A proline set in a strand, among isoleucine and valine side chains, marked the site addressed here on a bacterial BFN domain-containing protein. Charged and polar residues accompanied this hydrophobic patch.

Target sequence: MVQVELSKIIIDEKRQDQIIVLKEKNGDRQLPIVIGFLEASSIKMKLAGVEPPRPMTHDLLVSTFEGLDAKLERLIIDKMVNNTFHAKLEFKTKGGEIRIIDARPSDGIALAVRTSAAIFVEEDVLKKAAITKIE

Starting design, a helical minibinder of 67 residues: GPEDATNEEVLQILKDALEEIKKMKNRKAAEKIVLDLFAIFKNKIAASKKLYAQWAKLVIMLDNVPN

This is the structural model for those sequences.
């Protein structure tokens, strides 16, 4: 698997589908992913430092797993099925065990930007869907 | 209509759009084109790796369009 970073978010509130772009930390491949407006807005608000007056869903999720002494260690975008990306959340529990939770990439990224968890993409996914060069 | 277009026709539309985006001077306007093309051809792009890859090139080209 290859470490990536969130490179940009393209949001238009008039549309249902929004775009995030992940970029290899130590390479040139980029992976656009289509996500929903609510998840894109959640990510954008966190990156912009906007504090909502009440905890939103992703804030509550972080408080919940941290309050149960679990740490989000990694987000892994592990497969693509019918151009739909799948992800796994890797948690380290209080006892030091690893727990794996299925997630949408959009929710995983929203949690990763809140917790500074590292983001990874499996090589097979990058080979199928990443763009290196535009001709 | 969009439902009537073949995958080959959609691919050419996406290729032509890439060349137009390369010439654009307003990134926000180019972003709207990329989002509109996805919305118009969503079912075909979602079902074809080739169309998805071509559409993804439009997304990446946005970095080259001035703000």
């Amino acid at each position: 698997m290859v470490q990536v970073e969130l490179s940009k978010i393209i949001i238009d509130e008039k549309r249902q589908d929004q775009i995030i772009v992940l970029k290899e930390k130590n390479g040139d491949r980029q992976l656009p992913i289509v996500i929903g407006f609510l998840e894109a807005s959640s990510i954008k608000m966190k990156l912009a430092g906007v504090e909502p007056p009440r905890p939103m869903t992703h804030d509550l999720l972080v408080s919940t797993f941290e309050g149960l002494d679990a740490k989000l260690e990694r987000l892994i975008i592990d497969k693509m099925v019918n151009n739909t990306f799948h992800a796994k959340l890797e948690f380290k529990t209080k006892g030091g065990e690893i727990r794996i939770i299925d997630a949408r990439p959009s929710d995983g990224i929203a949690l990763a930007v809140r917790t500074s968890a590292a983001i990874f993409v499996e090589e097979d996914v990058l080979k199928k869907a990443a763009i290196t060069k535009i001709e | 209509g969009p439902e009537d277009a073949t995958n080959e026709e959609v691919l050419q539309i996406l290729k032509d759009a890439l060349e137009e985006i390369k010439k654009m001077k307003n990134r926000k306007a180019a972003e709207k084109i990329v989002l509109d093309l996805f919305a118009i051809f969503k079912n075909k792009i979602a079902a074809s790796k080739k169309l998805y890859a071509q559409w993804a090139k439009l997304v990446i080209m946005l970095d080259n369009v001035p703000n």

All structures and mutation effects came from computational modelling and scoring of the interface, with no experimental measurement. Each variant was made from the running best and compared with it, and every mutation was in the binder.

## Variant 1: S48Q

S48Q left predicted binding essentially unchanged. In the binder's loop before helix 3, S48 had made a backbone hydrogen bond to target N83, whereas glutamine kept no lasting contact. Binder I45 and Y52 also lost contacts with N83, while binder K57 gained one with target I134. These N83 contacts were apparently dispensable or compensated, and S48 was retained.

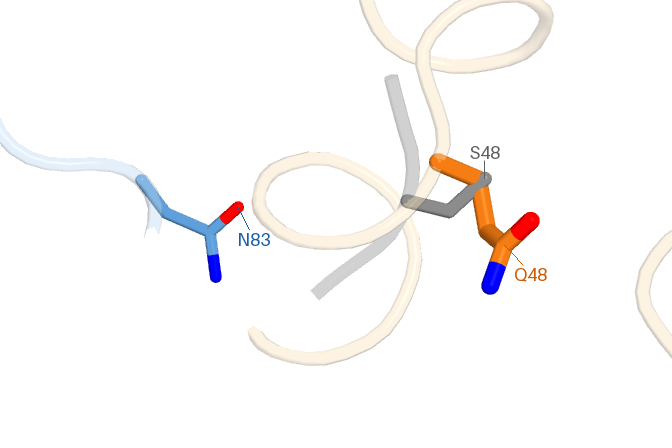
S48Q beside target N83, with the old side chain in gray, the new one in orange and the target's residues in blue. Each close-up shows one of several predicted models, with close polar atoms joined by dashes; only those that persist from model to model count as bonds in the text.

## Variant 2: A56L

With A56L, predicted binding was much weaker, and the mutation was discarded. The alanine, in helix 3, had rested against target P32 and I131. The leucine variant could not be placed confidently on the target, suggesting that there was too little room here for a large branched side chain.

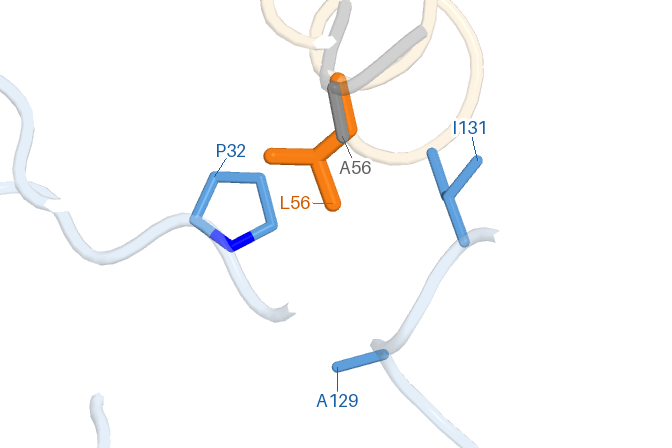
A56L with target P32, A129 and I131.

## Variant 3: L62R

L62R sharply reduced predicted binding. The helix 3 leucine had only grazed target K8 and I10, yet arginine left the model without a reliable binding arrangement. A positive charge near K8 may have been unfavorable, or the leucine may have supported the binder's own fold. The starting design remained the running best.

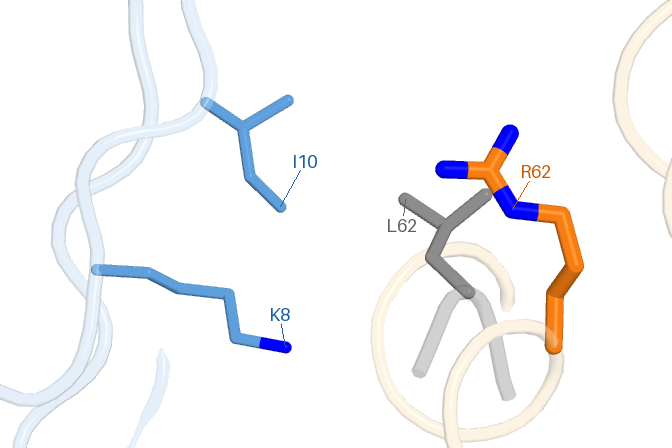
L62R with target K8 and I10.

## Variant 4: E31S and A46Y

The combination of E31S and A46Y was inferior by the score and was dropped. In helix 2, serine kept only a trace of the contact between binder E31 and target I10. Tyrosine preserved the backbone hydrogen bond from position 46 to target N83 and also lay against that residue. The cost could have come from either the shorter side chain or the bulkier one.

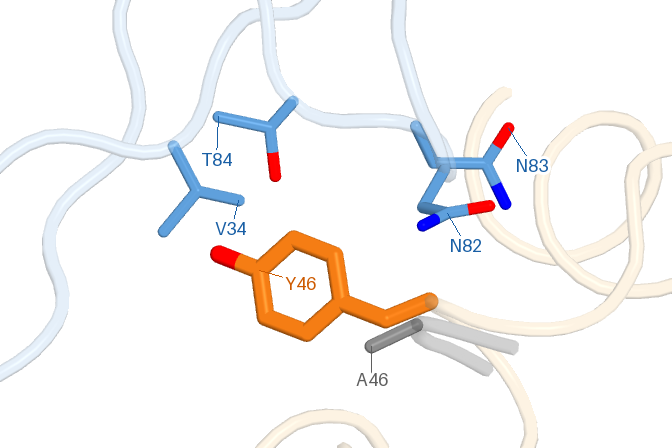
A46Y with target V34, N82, N83 and T84.

## Variant 5: F38W

F38W improved predicted binding and entered the running best. Like phenylalanine, the helix 2 tryptophan lay against target D17 and V34, but it also formed a hydrogen bond to D17. An indole offers both an aromatic face and an NH donor, which probably suited this pairing of valine and aspartate. Elsewhere, binder K57 and D63 gained packing with target I134 and K8, respectively, while some contacts with target N83 and P32 disappeared.

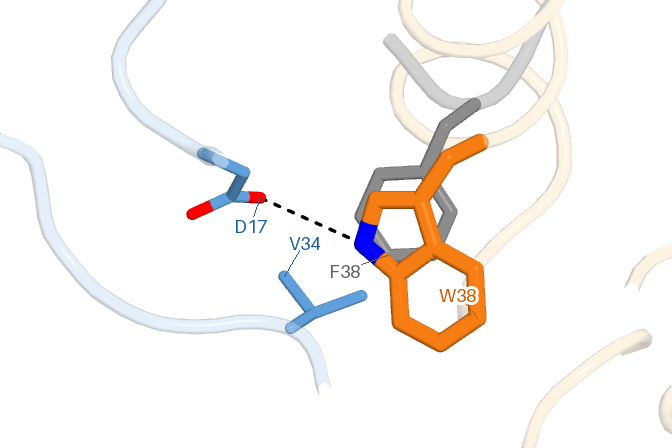
F38W with target D17 and V34.

## Variant 6: W38K

Computed binding went down steeply with W38K, so tryptophan stayed. No dependable bound structure was obtained. Although lysine could in principle pair with target D17, charge appeared to be a poor substitute for a ring that both covered target V34 and donated a hydrogen bond to D17.

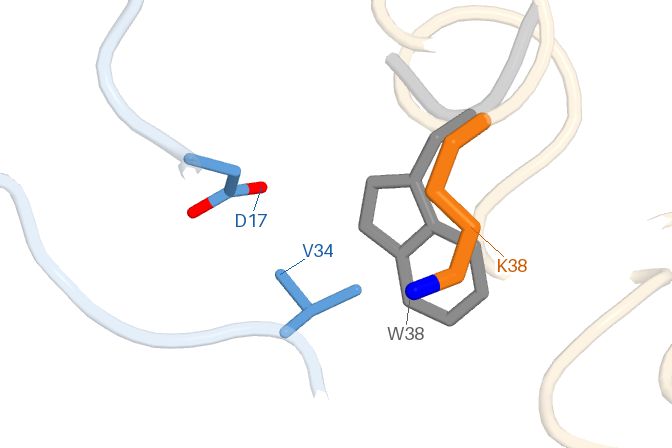
W38K laid onto the earlier design's pose, with target D17 and V34.

## Variant 7: V59I

V59I was predicted to weaken binding greatly and was not kept. In helix 3, both residues made a backbone hydrogen bond to target K8 and sat against target I19 and P32. Only the packing of binder D63 against K8 was lost, so the contacts did not explain the size of the effect. The extra carbon may have crowded a close fit.

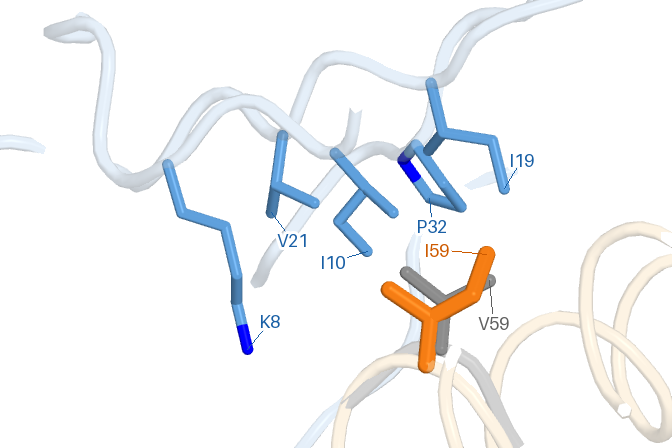
V59I with target K8, I10, I19, V21 and P32.

## Variant 8: A46S

A46S made no appreciable difference to predicted binding, and alanine was retained. Both small side chains leaned against target N83 from helix 2. The serine hydroxyl found no new hydrogen bond with the target, consistent with a position that tolerated polarity without benefiting from it.

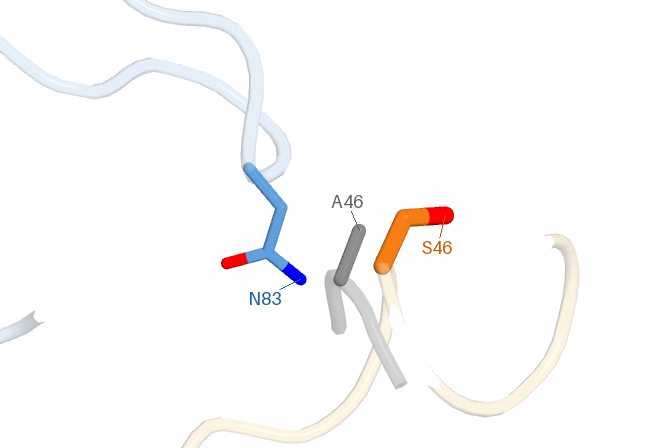
A46S beside target N83.

## Variant 9: A53W

Predicted binding was weaker with A53W, which was set aside. The helix 3 alanine had only brushed target I131, whereas tryptophan made fuller contact. Binder Y52 regained contact with target N83, but binder K57 lost its contact with I131. The large ring may thus have displaced a neighbor from surface that was already covered.

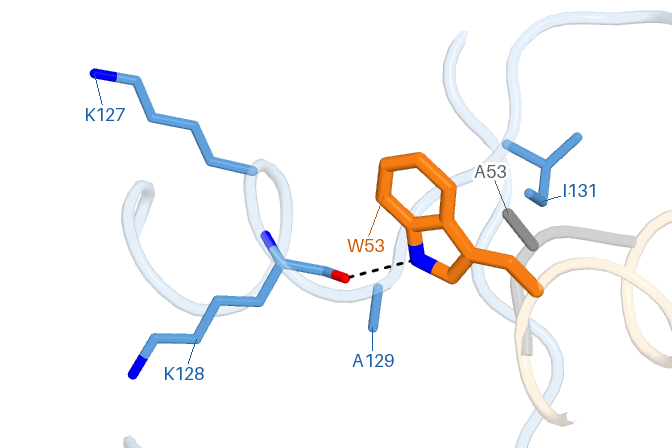
A53W with target K127, K128, A129 and I131.

## Variant 10: Y52V

Y52V was far inferior by the score and was rejected. From helix 3, tyrosine had hydrogen-bonded to the backbone of target P32 and nestled against target M80, F85 and A129. Valine made only glancing contact with target N83, and binder K49 also lost contact with target K128. A short side chain without a hydroxyl presumably could neither fill the space nor reach the backbone.

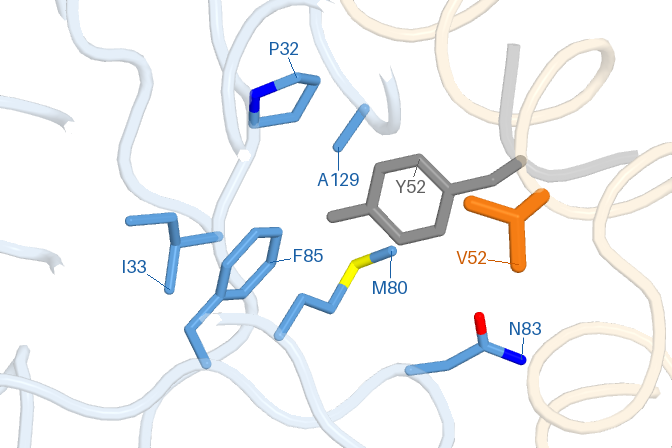
Y52V with target P32, I33, M80, N83, F85 and A129.

## Variant 11: A53K

Computed binding went up with A53K, and this variant became the running best. Where alanine had scarcely reached target I131, lysine ran along target K128, A129 and I131 and hydrogen-bonded to the backbone of target K127. Given the result with tryptophan, size alone was an unlikely explanation. A flexible chain ending in a donor seemed to fit this surface, despite the nearby target lysines.

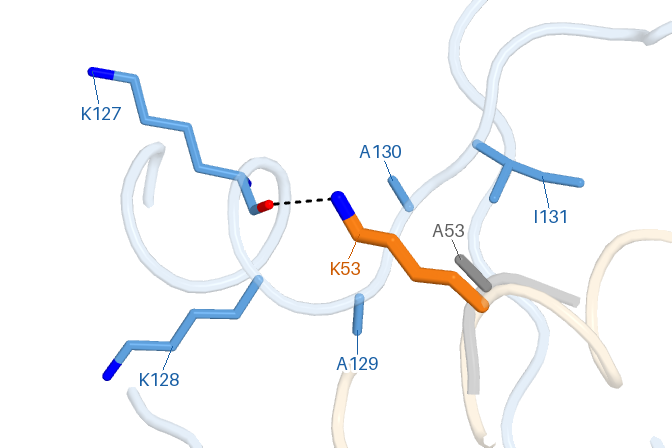
A53K with target K127, K128, A129, A130 and I131.

## Variant 12: A39E and K49S

Together, A39E and K49S were predicted to strengthen binding, and both were carried forward. In helix 2, glutamate formed a salt bridge with target R15, where alanine had made no persistent contact. In helix 3, serine kept the contact of K49 with target K128, added a hydrogen bond to its backbone and removed a positive charge beside it. Binder I60 also gained contact with target I134. Either mutation could have helped, but neither was tested alone.

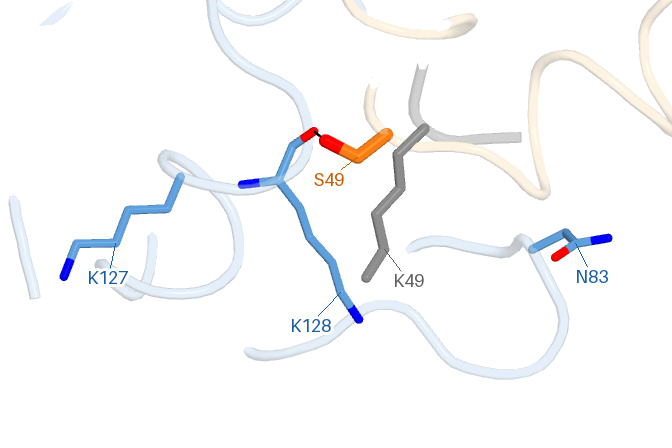
K49S with target N83, K127 and K128.

## Variant 13: E39S and A56G

With E39S and A56G, predicted binding was about the same, and the running best stood. Serine gave up the salt bridge to target R15, and glycine kept only faint contact with target P32 and I131, while binder Y52 gained packing against P32. Neither the salt bridge nor the alanine methyl appeared essential, although opposing effects could have cancelled.

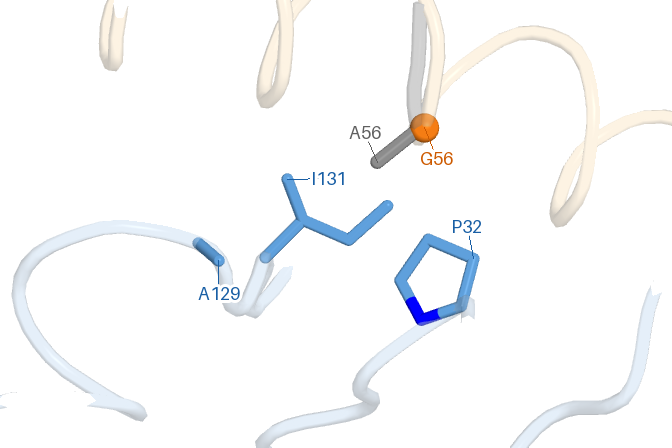
A56G with target P32, A129 and I131.

## Variant 14: I60Q

Computed binding held roughly level with I60Q, which was not adopted. The helix 3 isoleucine had contacted target V21, Q30, I131 and I134. Glutamine left V21 and Q30, lay along target I131, K133 and I134, and hydrogen-bonded to the I134 backbone. The new polar interaction may have offset the lost packing on the strands.

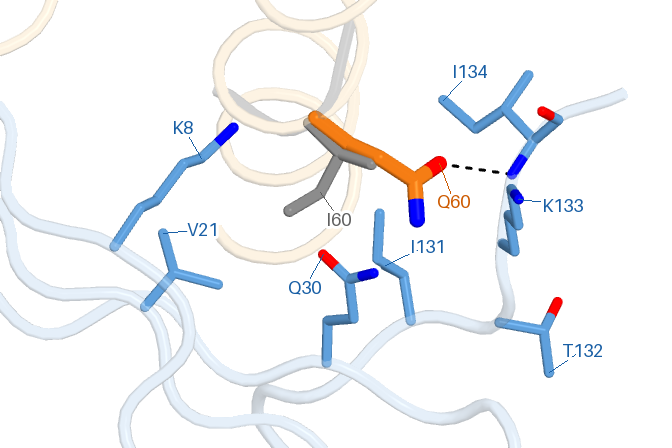
I60Q with target K8, V21, Q30, I131, T132, K133 and I134.

## Variant 15: Y52M

Y52M greatly reduced predicted binding, and tyrosine was kept. Methionine made no stable target contact, forfeiting the hydrogen bond to the backbone of target P32 and the packing with target F85 and A129. Binder S49 and K53 also lost packing against target K128. Taken with Y52V, this suggested that hydrophobicity alone was insufficient, though the roles of the ring and the hydroxyl were not separated.

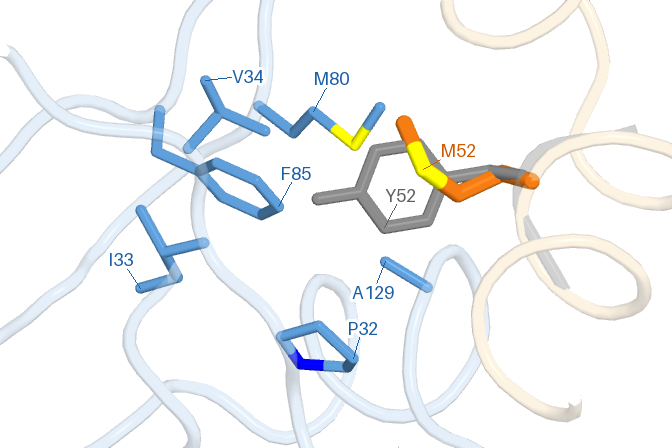
Y52M with target P32, I33, V34, M80, F85 and A129.

## Variant 16: K32W and W38L

The pair K32W and W38L gave weaker predicted binding and was discarded. In helix 2, W32 removed a positive charge near target R15 but only skimmed that residue and target D12. L38 still met target V34 but lost both the packing and the hydrogen bond with target D17. That loss was a plausible cause, in line with the other variants at position 38, but K32W may have contributed.

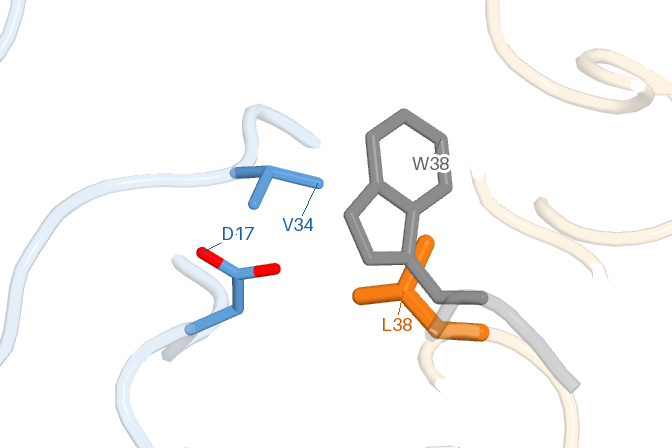
W38L with target D17 and V34.

## Variant 17: L35F

L35F was equivalent to the running best by the score, so leucine remained. The helix 2 phenylalanine preserved the contacts with target R15 and I19 and extended to target I10, D12 and Q18. This wider footprint brought no evident benefit, perhaps because much of the added surface was polar.

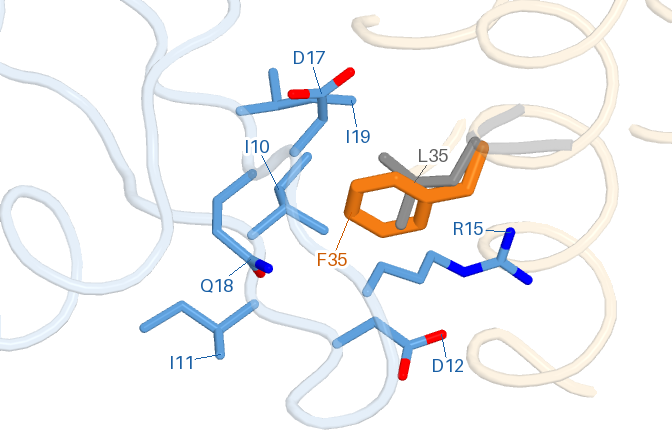
L35F with target I10, I11, D12, R15, D17, Q18 and I19.

## Final design and preferences of the site

Variant 12 was the best design overall, carrying F38W, A39E, K49S and A53K. Its predicted binding was far stronger than that of the starting design, and its interface was modelled with confidence.

Final sequence: GPEDATNEEVLQILKDALEEIKKMKNRKAAEKIVLDLWEIFKNKIAASSKLYKQWAKLVIMLDNVPN

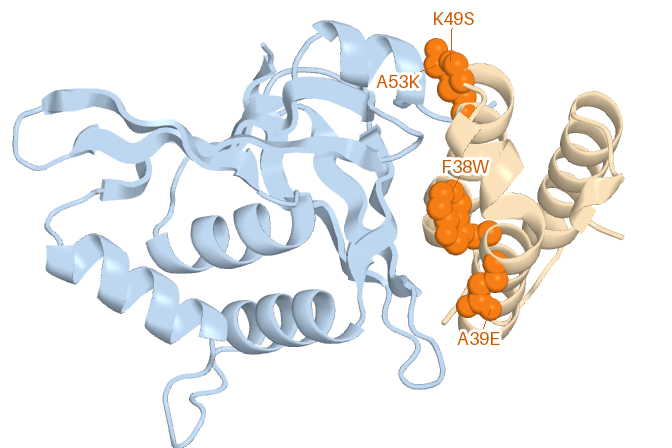
The whole final complex, with the target in pale blue, the binder in pale orange and the side chains that differ from the start as orange spheres.

The predictions favored an interface carried by binder helices 2 and 3, with aromatic hydrogen-bond donors at positions 38 and 52. Tryptophan at 38 suited target D17 and V34, while tyrosine at 52 reached the backbone of target P32. Around that proline, binder W55, A56 and V59 supplied hydrophobic contact. Position 56 needed a small side chain and position 59 preferred valine to isoleucine, whereas W55 was never varied.

Around this core, the predictions favored lysine at binder position 53 and, as a pair, serine at 49 and glutamate at 39. These engaged the backbones of target K127 and K128 and the charge of target R15, respectively. Salt bridges from binder D36, K42 and D63 to target R15, D17 and K8 were also present but untested. Binder positions 35, 46, 48 and 60 each accepted a substitution without gain.

The changes to avoid, by these predictions, were non-aromatic replacements at 38 or 52, added bulk at 56 or 59, tryptophan at 53 and arginine at 62. Extra contact alone was not enough: each predicted gain came with a new hydrogen bond or salt bridge, while the side chains facing the target's proline stayed the same.